The target is a bacterial acylphosphatase.

Target sequence: MAERRCWFVSGRVQGVWFRECTRREAERLGGLTGWVKNLPDGRVQVLAEGATDRLDALRLFLGEGPDLAAVERVMEASPPTTAGLEGFRVTG

Starting nanobody, numbered sequentially along its chain: QVQLQESGGGLVQPGGSLRLSCAASGDVSSILALGWYRQSPGKQRELVATINARTGRKHVYSVKGRFTISRENAKNAWYLQMNSLKPEDTGVYYCHAEDRLAPDSWGQGTQVTVSS

Backbone model:
Amino acid sequence: MAERRCWFVSGRVQGVWFRECTRREAERLGGLTGWVKNLPDGRVQVLAEGATDRLDALRLFLGEGPDLAAVERVMEASPPTTAGLEGFRVTG
Amino acid sequence: QVQLQESGGGLVQPGGSLRLSCAASGDVSSILALGWYRQSPGKQRELVATINARTGRKHVYSVKGRFTISRENAKNAWYLQMNSLKPEDTGVYYCHAEDRLAPDSWGQGTQVTVSS
């Protein structure tokens, strides 16, 4: 059963390949659609849709981040309403 | 949007050297990080080297000092100098730019083949 989740990732998470590494991890896990983008305030926002176990796995990755990142916090928030999610993409 | 174009790939013998170039056009002022990835046959793309666009801080991964990344700001270009090449370095090399608020930019890739 597909579920949609949204996360905000804080810390040193921009300029460290976080978005591309998130896209690659979503692709590796499989069965996930959504997007990842940088926010003007320095955070990264992730929207993902898929099975609960895949979303849980992606959430674990977000807490670790790529080697150059220093993740301080991952906060879950209400997902925005977005139709037509195709693949998992870096959108901004 | 930034457009990226790689050059400098080719066929080289083990122990040889190549210099890859990436030229950026378009709005380069929002780039946060510049880098090179490679993709060997049957493997995922891996980060090889990166340079922070504001500070110039560099990181090189997995190649034990054989590769060097550098940037030429006047030409909106950056380079990957590859020395002491080994057959395992064979793959497609992509330049990559992490943009502040736009999607990342990728080049089309340039083939590097190190033949014994």

All structures and binding outcomes here are computed, not measured.

Q: True or false: relative to the starting nanobody, swapping alanine 102 to proline in CDR3 is predicted to favor binding.

A: False; it is predicted to disfavor binding. Neither version docks convincingly, so contacts cannot say why. The starting sequence stays as the working design.

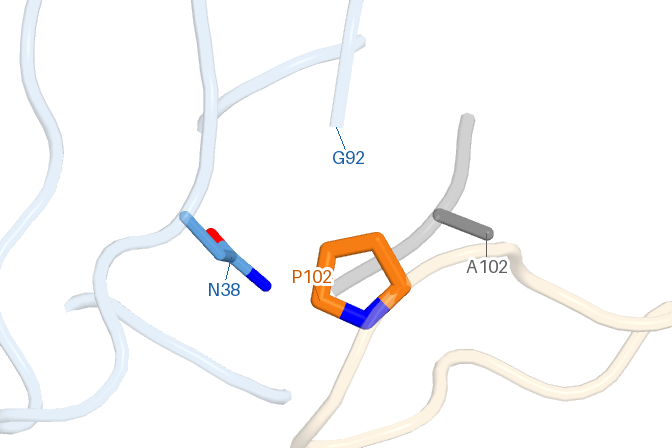
Alanine 102 to proline, with the old side chain gray, the new one orange and target residues Asn38 and Gly92 blue. The close-ups each come from a single predicted structure, whose polar contacts are dashed; the text goes by what most predictions agree on, which may be fewer bonds.

Q: True or false: proline 103 to glutamine, also in CDR3, would boost modelled affinity.

A: False; modelled affinity goes down. Glutamine is more flexible and polar, but with no reliable pose the cause is unknown. Pro103 stays.

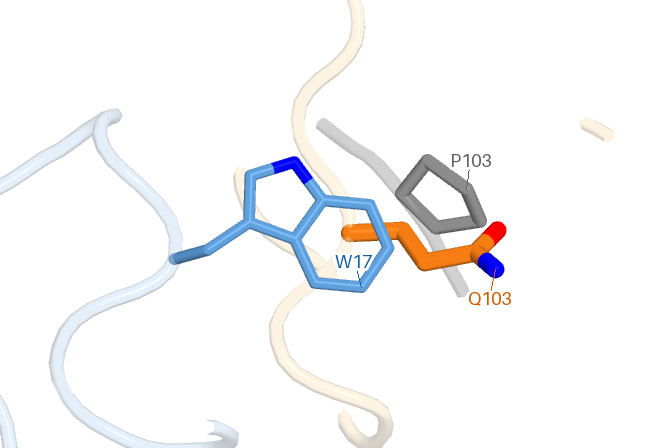
Proline 103 to glutamine, overlaid on the new pose, with target Trp17.

Q: Up, down or flat: predicted binding after histidine 59 to tryptophan in CDR2, plus glutamate 98 to valine and aspartate 99 to asparagine in CDR3?

A: Down. Two negative charges go and a larger ring arrives, but the docking remains too uncertain to interpret. The swaps are dropped.

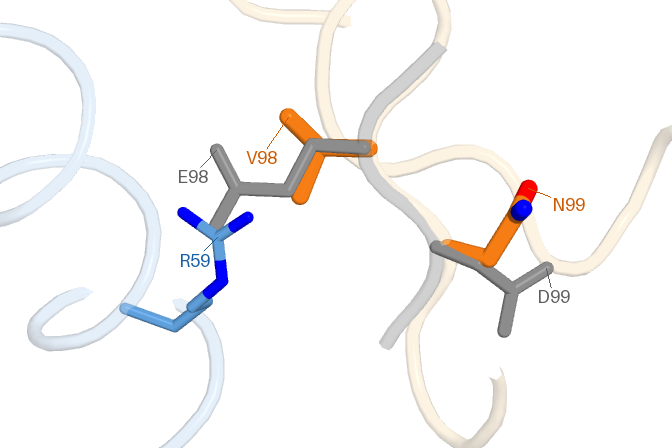
Glutamate 98 to valine and aspartate 99 to asparagine, overlaid on the new pose, with target Arg59.

Q: Any computed binding penalty from histidine 59 to valine, leucine 101 to histidine and proline 103 to isoleucine?

A: Yes, a penalty. These CDR2 and CDR3 swaps also leave no dependable contacts to explain the result, and none is kept.

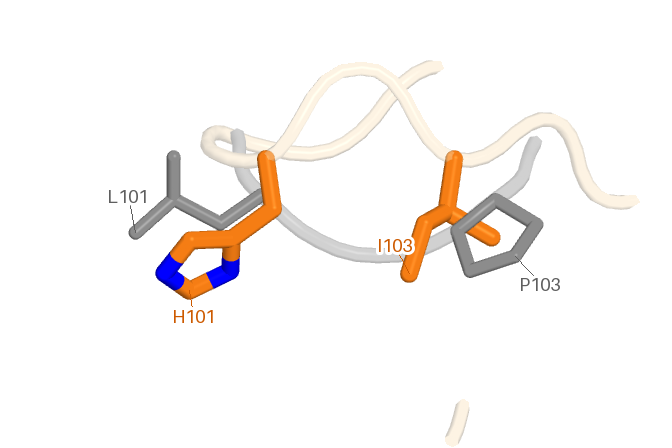
Leucine 101 to histidine and proline 103 to isoleucine, overlaid on the new pose.

Q: What's the predicted binding verdict on glycine 35 to serine in CDR1?

A: Unfavorable: weaker predicted binding. Serine adds a small polar side chain, but its placement against the target is unresolved. Gly35 stays.

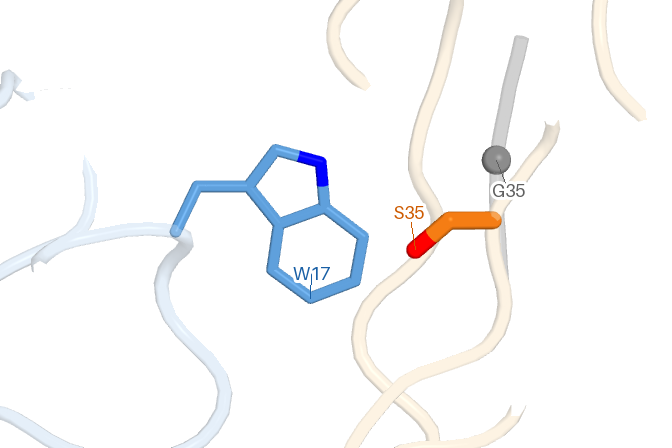
Glycine 35 to serine, with target Trp17.

Q: True or false: relative to the working design, leucine 34 to alanine in CDR1 is expected to favor binding.

A: True. A credible pose emerges, in which Ala34 only grazes the target's Trp17. So light a contact hardly explains the gain; removing leucine may instead help nearby residues settle around that ring. This becomes the working design.

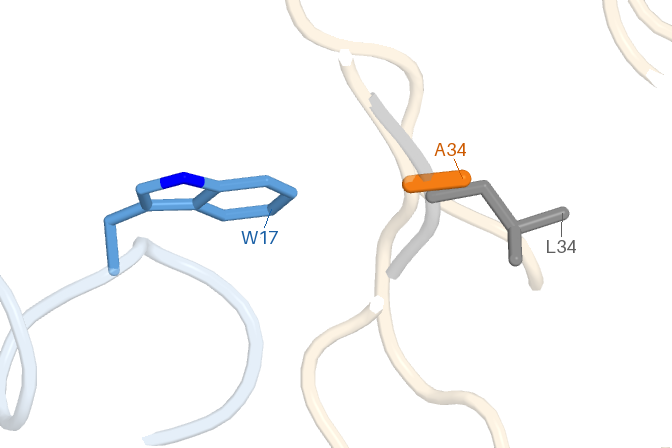
Leucine 34 to alanine, with target Trp17.

Q: True or false: threonine 50 to aspartate in CDR2 would raise predicted affinity.

A: False; predicted affinity falls. Thr50 rests against the target's Trp17, whereas the aspartate design has no trustworthy pose. Burying a charge beside that largely nonpolar ring is probably costly. Thr50 stays.

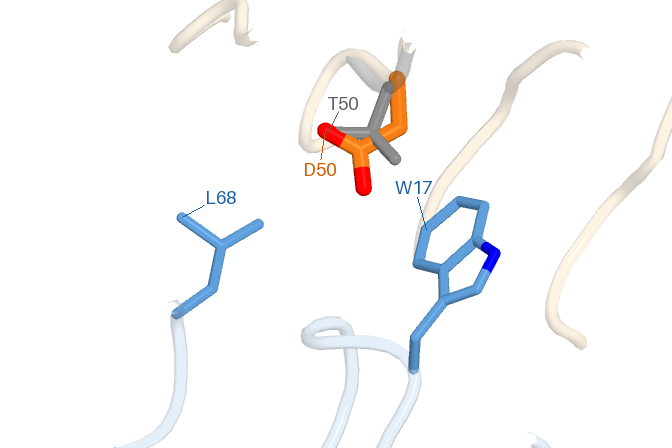
Threonine 50 to aspartate, overlaid on the earlier pose, with target Trp17 and Leu68.

Q: Up, down or flat: computed binding after proline 103 to histidine?

A: Down, sharply. Pro103 lies against the target's Val90 and Thr91, and with histidine the docking becomes uncertain. Proline's compact, rigid ring may both fit this spot and brace CDR3, so it remains.

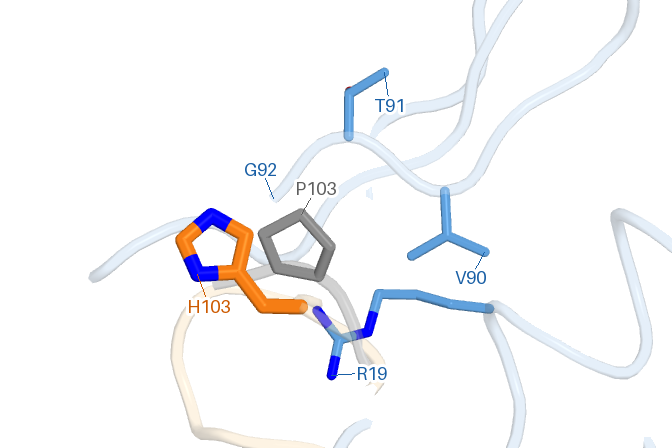
Proline 103 to histidine, overlaid on the earlier pose, with target Arg19, Val90, Thr91 and Gly92.

Q: Any predicted binding penalty from leucine 101 to methionine, alanine 102 to histidine and proline 103 to tyrosine?

A: Yes, a large one. In the working design, Leu101 nestles against the target's Asn38, Leu39 and Pro40, Ala102's backbone hydrogen-bonds to target Arg19, and Pro103 meets target Val90 and Thr91. No convincing pose survives, perhaps because two new aromatic rings crowd this stretch. All three swaps are discarded.

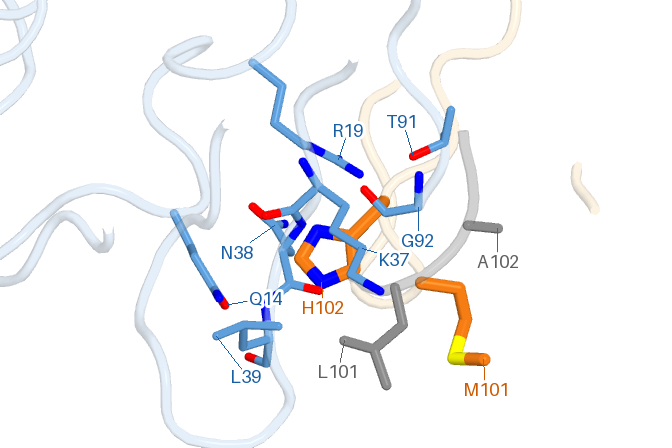
Alanine 102 to histidine and leucine 101 to methionine, overlaid on the earlier pose, with target residues including Arg19, Asn38 and Leu39.

Q: What's the modelled binding verdict on histidine 96 to valine, aspartate 99 to leucine and arginine 100 to lysine, all in CDR3?

A: Favorable: much stronger modelled binding. Each position keeps its role: 96 packs against the target's Trp17, while the backbones of 99 and 100 hydrogen-bond to target Arg19 and Asn38, respectively. Elsewhere, the binder's Tyr37 now meets target Glu20, and its Thr50 and Tyr61 gain hydrogen bonds to target Trp17 and Asp67. Nonpolar valine may suit the tryptophan better, but no swap can be credited alone. All three join the working design.

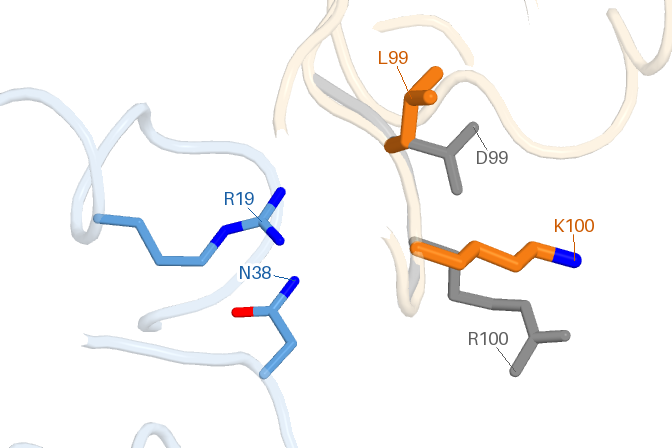
Arginine 100 to lysine and aspartate 99 to leucine, with target Arg19 and Asn38.

Q: True or false: alanine 53 to leucine, valine 96 to histidine and alanine 102 to serine would together favor predicted binding.

A: False; they strongly disfavor it in the model. Position 53, in CDR2, makes no lasting contact either way, 96 still touches the target's Trp17, and 102 keeps its backbone bond to target Arg19. The losses lie elsewhere: the binder's Leu32 leaves target Gln14, and its Asn52 and Tyr61 lose hydrogen bonds to the target's Gly15 backbone and Asp67. This suggests a subtle shift in fit. The swaps are dropped.

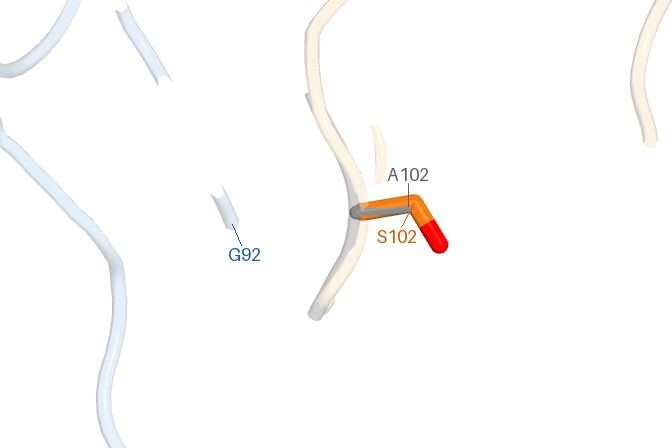
Alanine 102 to serine, with target Gly92.

Q: True or false: alanine 34 to isoleucine, histidine 59 to glycine and aspartate 104 to tyrosine would boost computed affinity.

A: True; computed affinity goes up. In CDR3, Asp104 forms a salt bridge with the target's Arg19 but sits near the like-charged Glu20. Tyr104 instead packs against target Trp17, Arg19, Glu20 and Val90 and hydrogen-bonds to Glu20's backbone, plausibly a good trade.

Ile34 still just brushes target Trp17, so small size there seems unnecessary. Gly59 gives up most of histidine's contact with target Leu68, which the binder's Arg57 now reaches, though near the like-charged target Arg12. The binder's Tyr37 leaves target Glu20 and takes over from Thr50 in hydrogen-bonding to Trp17. The three swaps carry forward together.

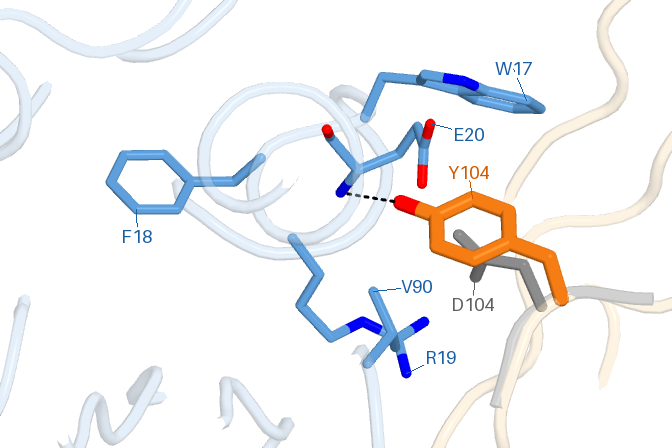
Aspartate 104 to tyrosine, with target Trp17, Phe18, Arg19, Glu20 and Val90.

Q: Up, down or flat: expected binding after glutamate 98 to isoleucine, leucine 101 to tryptophan and proline 103 to serine?

A: Down, steeply, with no reliable pose left. Glu98 hydrogen-bonds to the target's backbone at Gly15, Val16 and Trp17 and forms a salt bridge with its Arg19. Isoleucine's side chain can do neither, a likely cause, although Leu101 and Pro103 also make contacts. The working design stands.

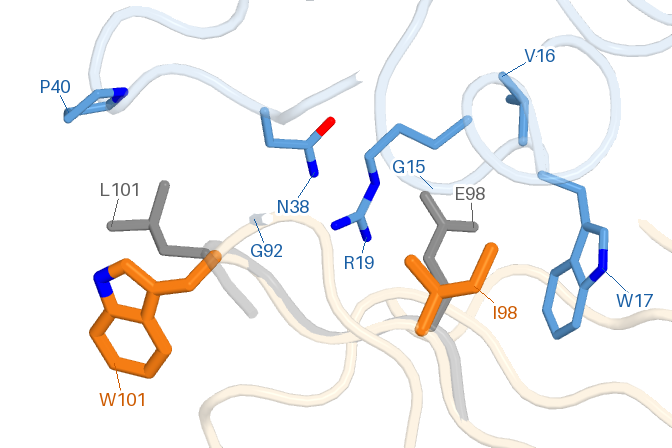
Glutamate 98 to isoleucine and leucine 101 to tryptophan, overlaid on the earlier pose, with target residues including Gly15, Trp17, Arg19 and Pro40.

Q: Any modelled binding penalty from alanine 102 to glycine?

A: Yes, a penalty. The backbone bond to the target's Arg19 persists, but the binder's Leu101 loses target Leu39 and Pro40, and its Pro103 loses target Thr91. Glycine's flexibility may loosen the loop that positions these neighbors. Ala102 stays.

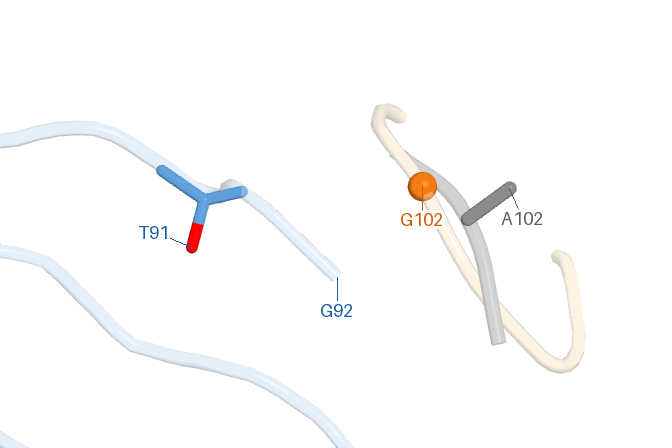
Alanine 102 to glycine, with target Thr91 and Gly92.

Q: What's the computed binding verdict on tyrosine 104 to leucine?

A: Unfavorable: weaker computed binding. Leucine still touches the target's Trp17 and Glu20, but loses Arg19, Val90 and the hydrogen bond to Glu20's backbone. The binder's Pro103 picks up target Val90, while its Leu101 loses target Leu39. Hydrophobicity alone seems insufficient; tyrosine's broad ring and hydrogen bonding probably matter. Tyr104 is retained.

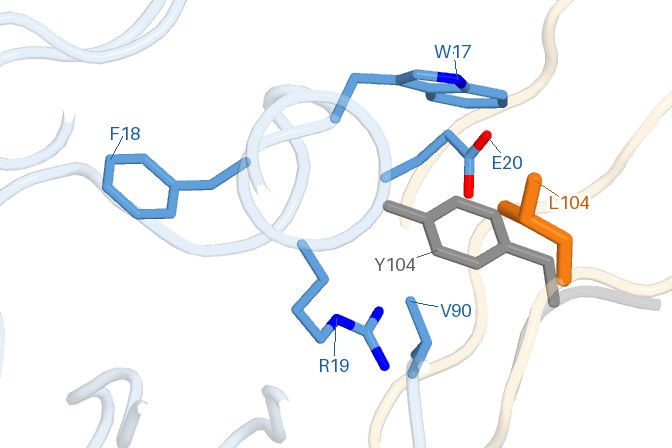
Tyrosine 104 to leucine, with target Trp17, Phe18, Arg19, Glu20 and Val90.

Q: True or false: arginine 54 to glutamate and arginine 57 to isoleucine in CDR2, with tyrosine 104 to aspartate, are predicted to favor binding.

A: False; the prediction is weaker binding. Position 54 has no stable contact before or after. Ile57 removes the repulsion near the target's Arg12 but also the contact with its Leu68. Asp104 trades tyrosine's packing for a salt bridge to target Arg19, again beside target Glu20. Meanwhile Glu98 loses its own bridge to Arg19, so the two binder acids may compete. None is kept.

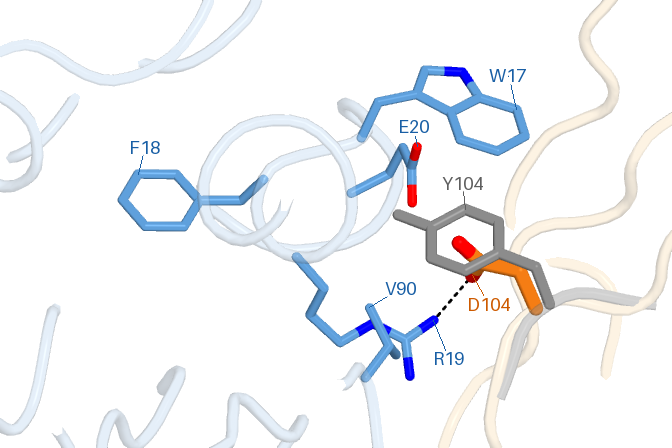
Tyrosine 104 to aspartate, with target Trp17, Phe18, Arg19, Glu20 and Val90.

Q: True or false: glycine 59 to histidine, valine 96 to histidine and tyrosine 104 to aspartate would lift predicted affinity.

A: False; predicted affinity drops sharply, and the pose becomes uncertain. Gly59 only skims the target's Leu68, but Val96 and Tyr104 both press on its Trp17. Making both more polar may undermine that packing, though the effects cannot be separated. These reversions are dropped.

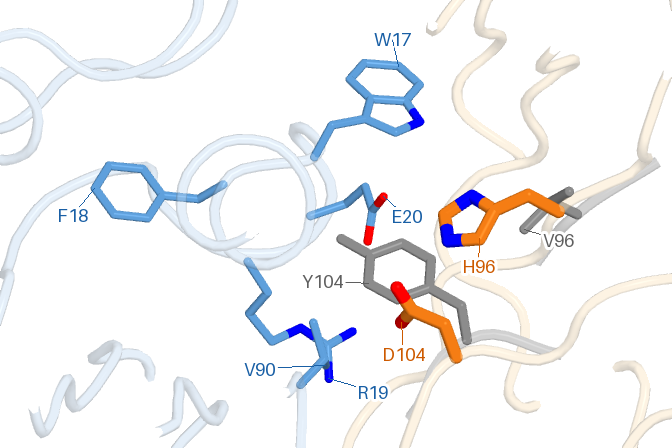
Tyrosine 104 to aspartate and valine 96 to histidine, with target Trp17, Phe18, Arg19, Glu20 and Val90.

Q: Up, down or flat: modelled binding after valine 28 to alanine, glutamate 98 to aspartate and alanine 102 to serine?

A: Down. Position 28, in CDR1, has no consistent contact, and Ser102 keeps the backbone bond to the target's Arg19. Asp98 retains the salt bridge to Arg19 and the bond to target Trp17's backbone, but loses those to Gly15 and Val16, probably because it is shorter. The binder's Ala33 and Asn52 also lose target Gly15, and new hydrogen bonds to target Arg24 apparently do not compensate. The working design is unchanged.

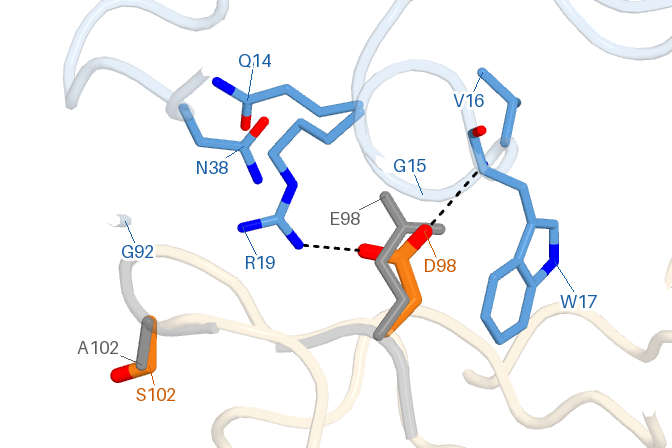
Glutamate 98 to aspartate and alanine 102 to serine, with target residues including Gly15, Val16, Trp17 and Arg19.

The best design overall carries Ile34, Gly59, Val96, Leu99, Lys100 and Tyr104. It has a confidently modelled interface and far better predicted binding than the start.

Final sequence: QVQLQESGGGLVQPGGSLRLSCAASGDVSSILAIGWYRQSPGKQRELVATINARTGRKGVYSVKGRFTISRENAKNAWYLQMNSLKPEDTGVYYCVAELKLAPYSWGQGTQVTVSS

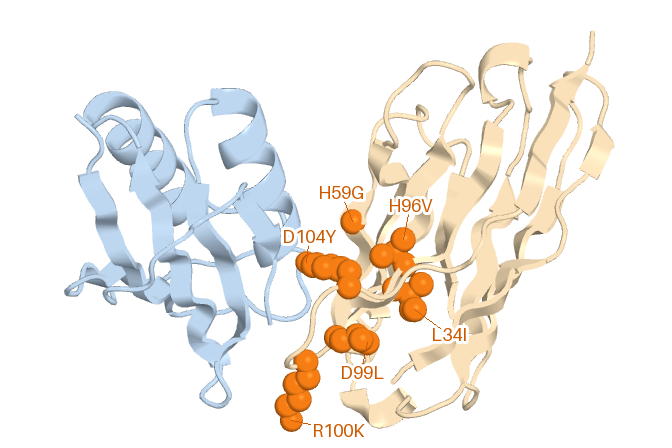
The final complex, with the target pale blue, the binder pale orange and the side chains that differ from the start as orange spheres.

The predictions favor a binder that surrounds the target's Trp17 with uncharged side chains, here Ala33, Tyr37, Leu47, Thr50, Val96 and Tyr104. Glutamate at 98 appears to supply both the reach for the target's Gly15 to Trp17 backbone and the charge for its Arg19, although this position is never swapped alone. At 104, the models prefer tyrosine, spanning target Trp17, Arg19, Glu20 and Val90.

They also favor a well-ordered CDR3, with the backbone of 99, 100 and 102 hydrogen-bonding to target Arg19 and Asn38. Leu101 lies against target Asn38 to Pro40, followed by small Ala102 and rigid Pro103 beside target Thr91.

The predictions argue against aspartate at 50, glycine at 102, histidine at 103 and leucine at 104. On the weaker evidence of combined swaps, they also discourage histidine at 96, aspartate at 104, and shortening or neutralizing Glu98.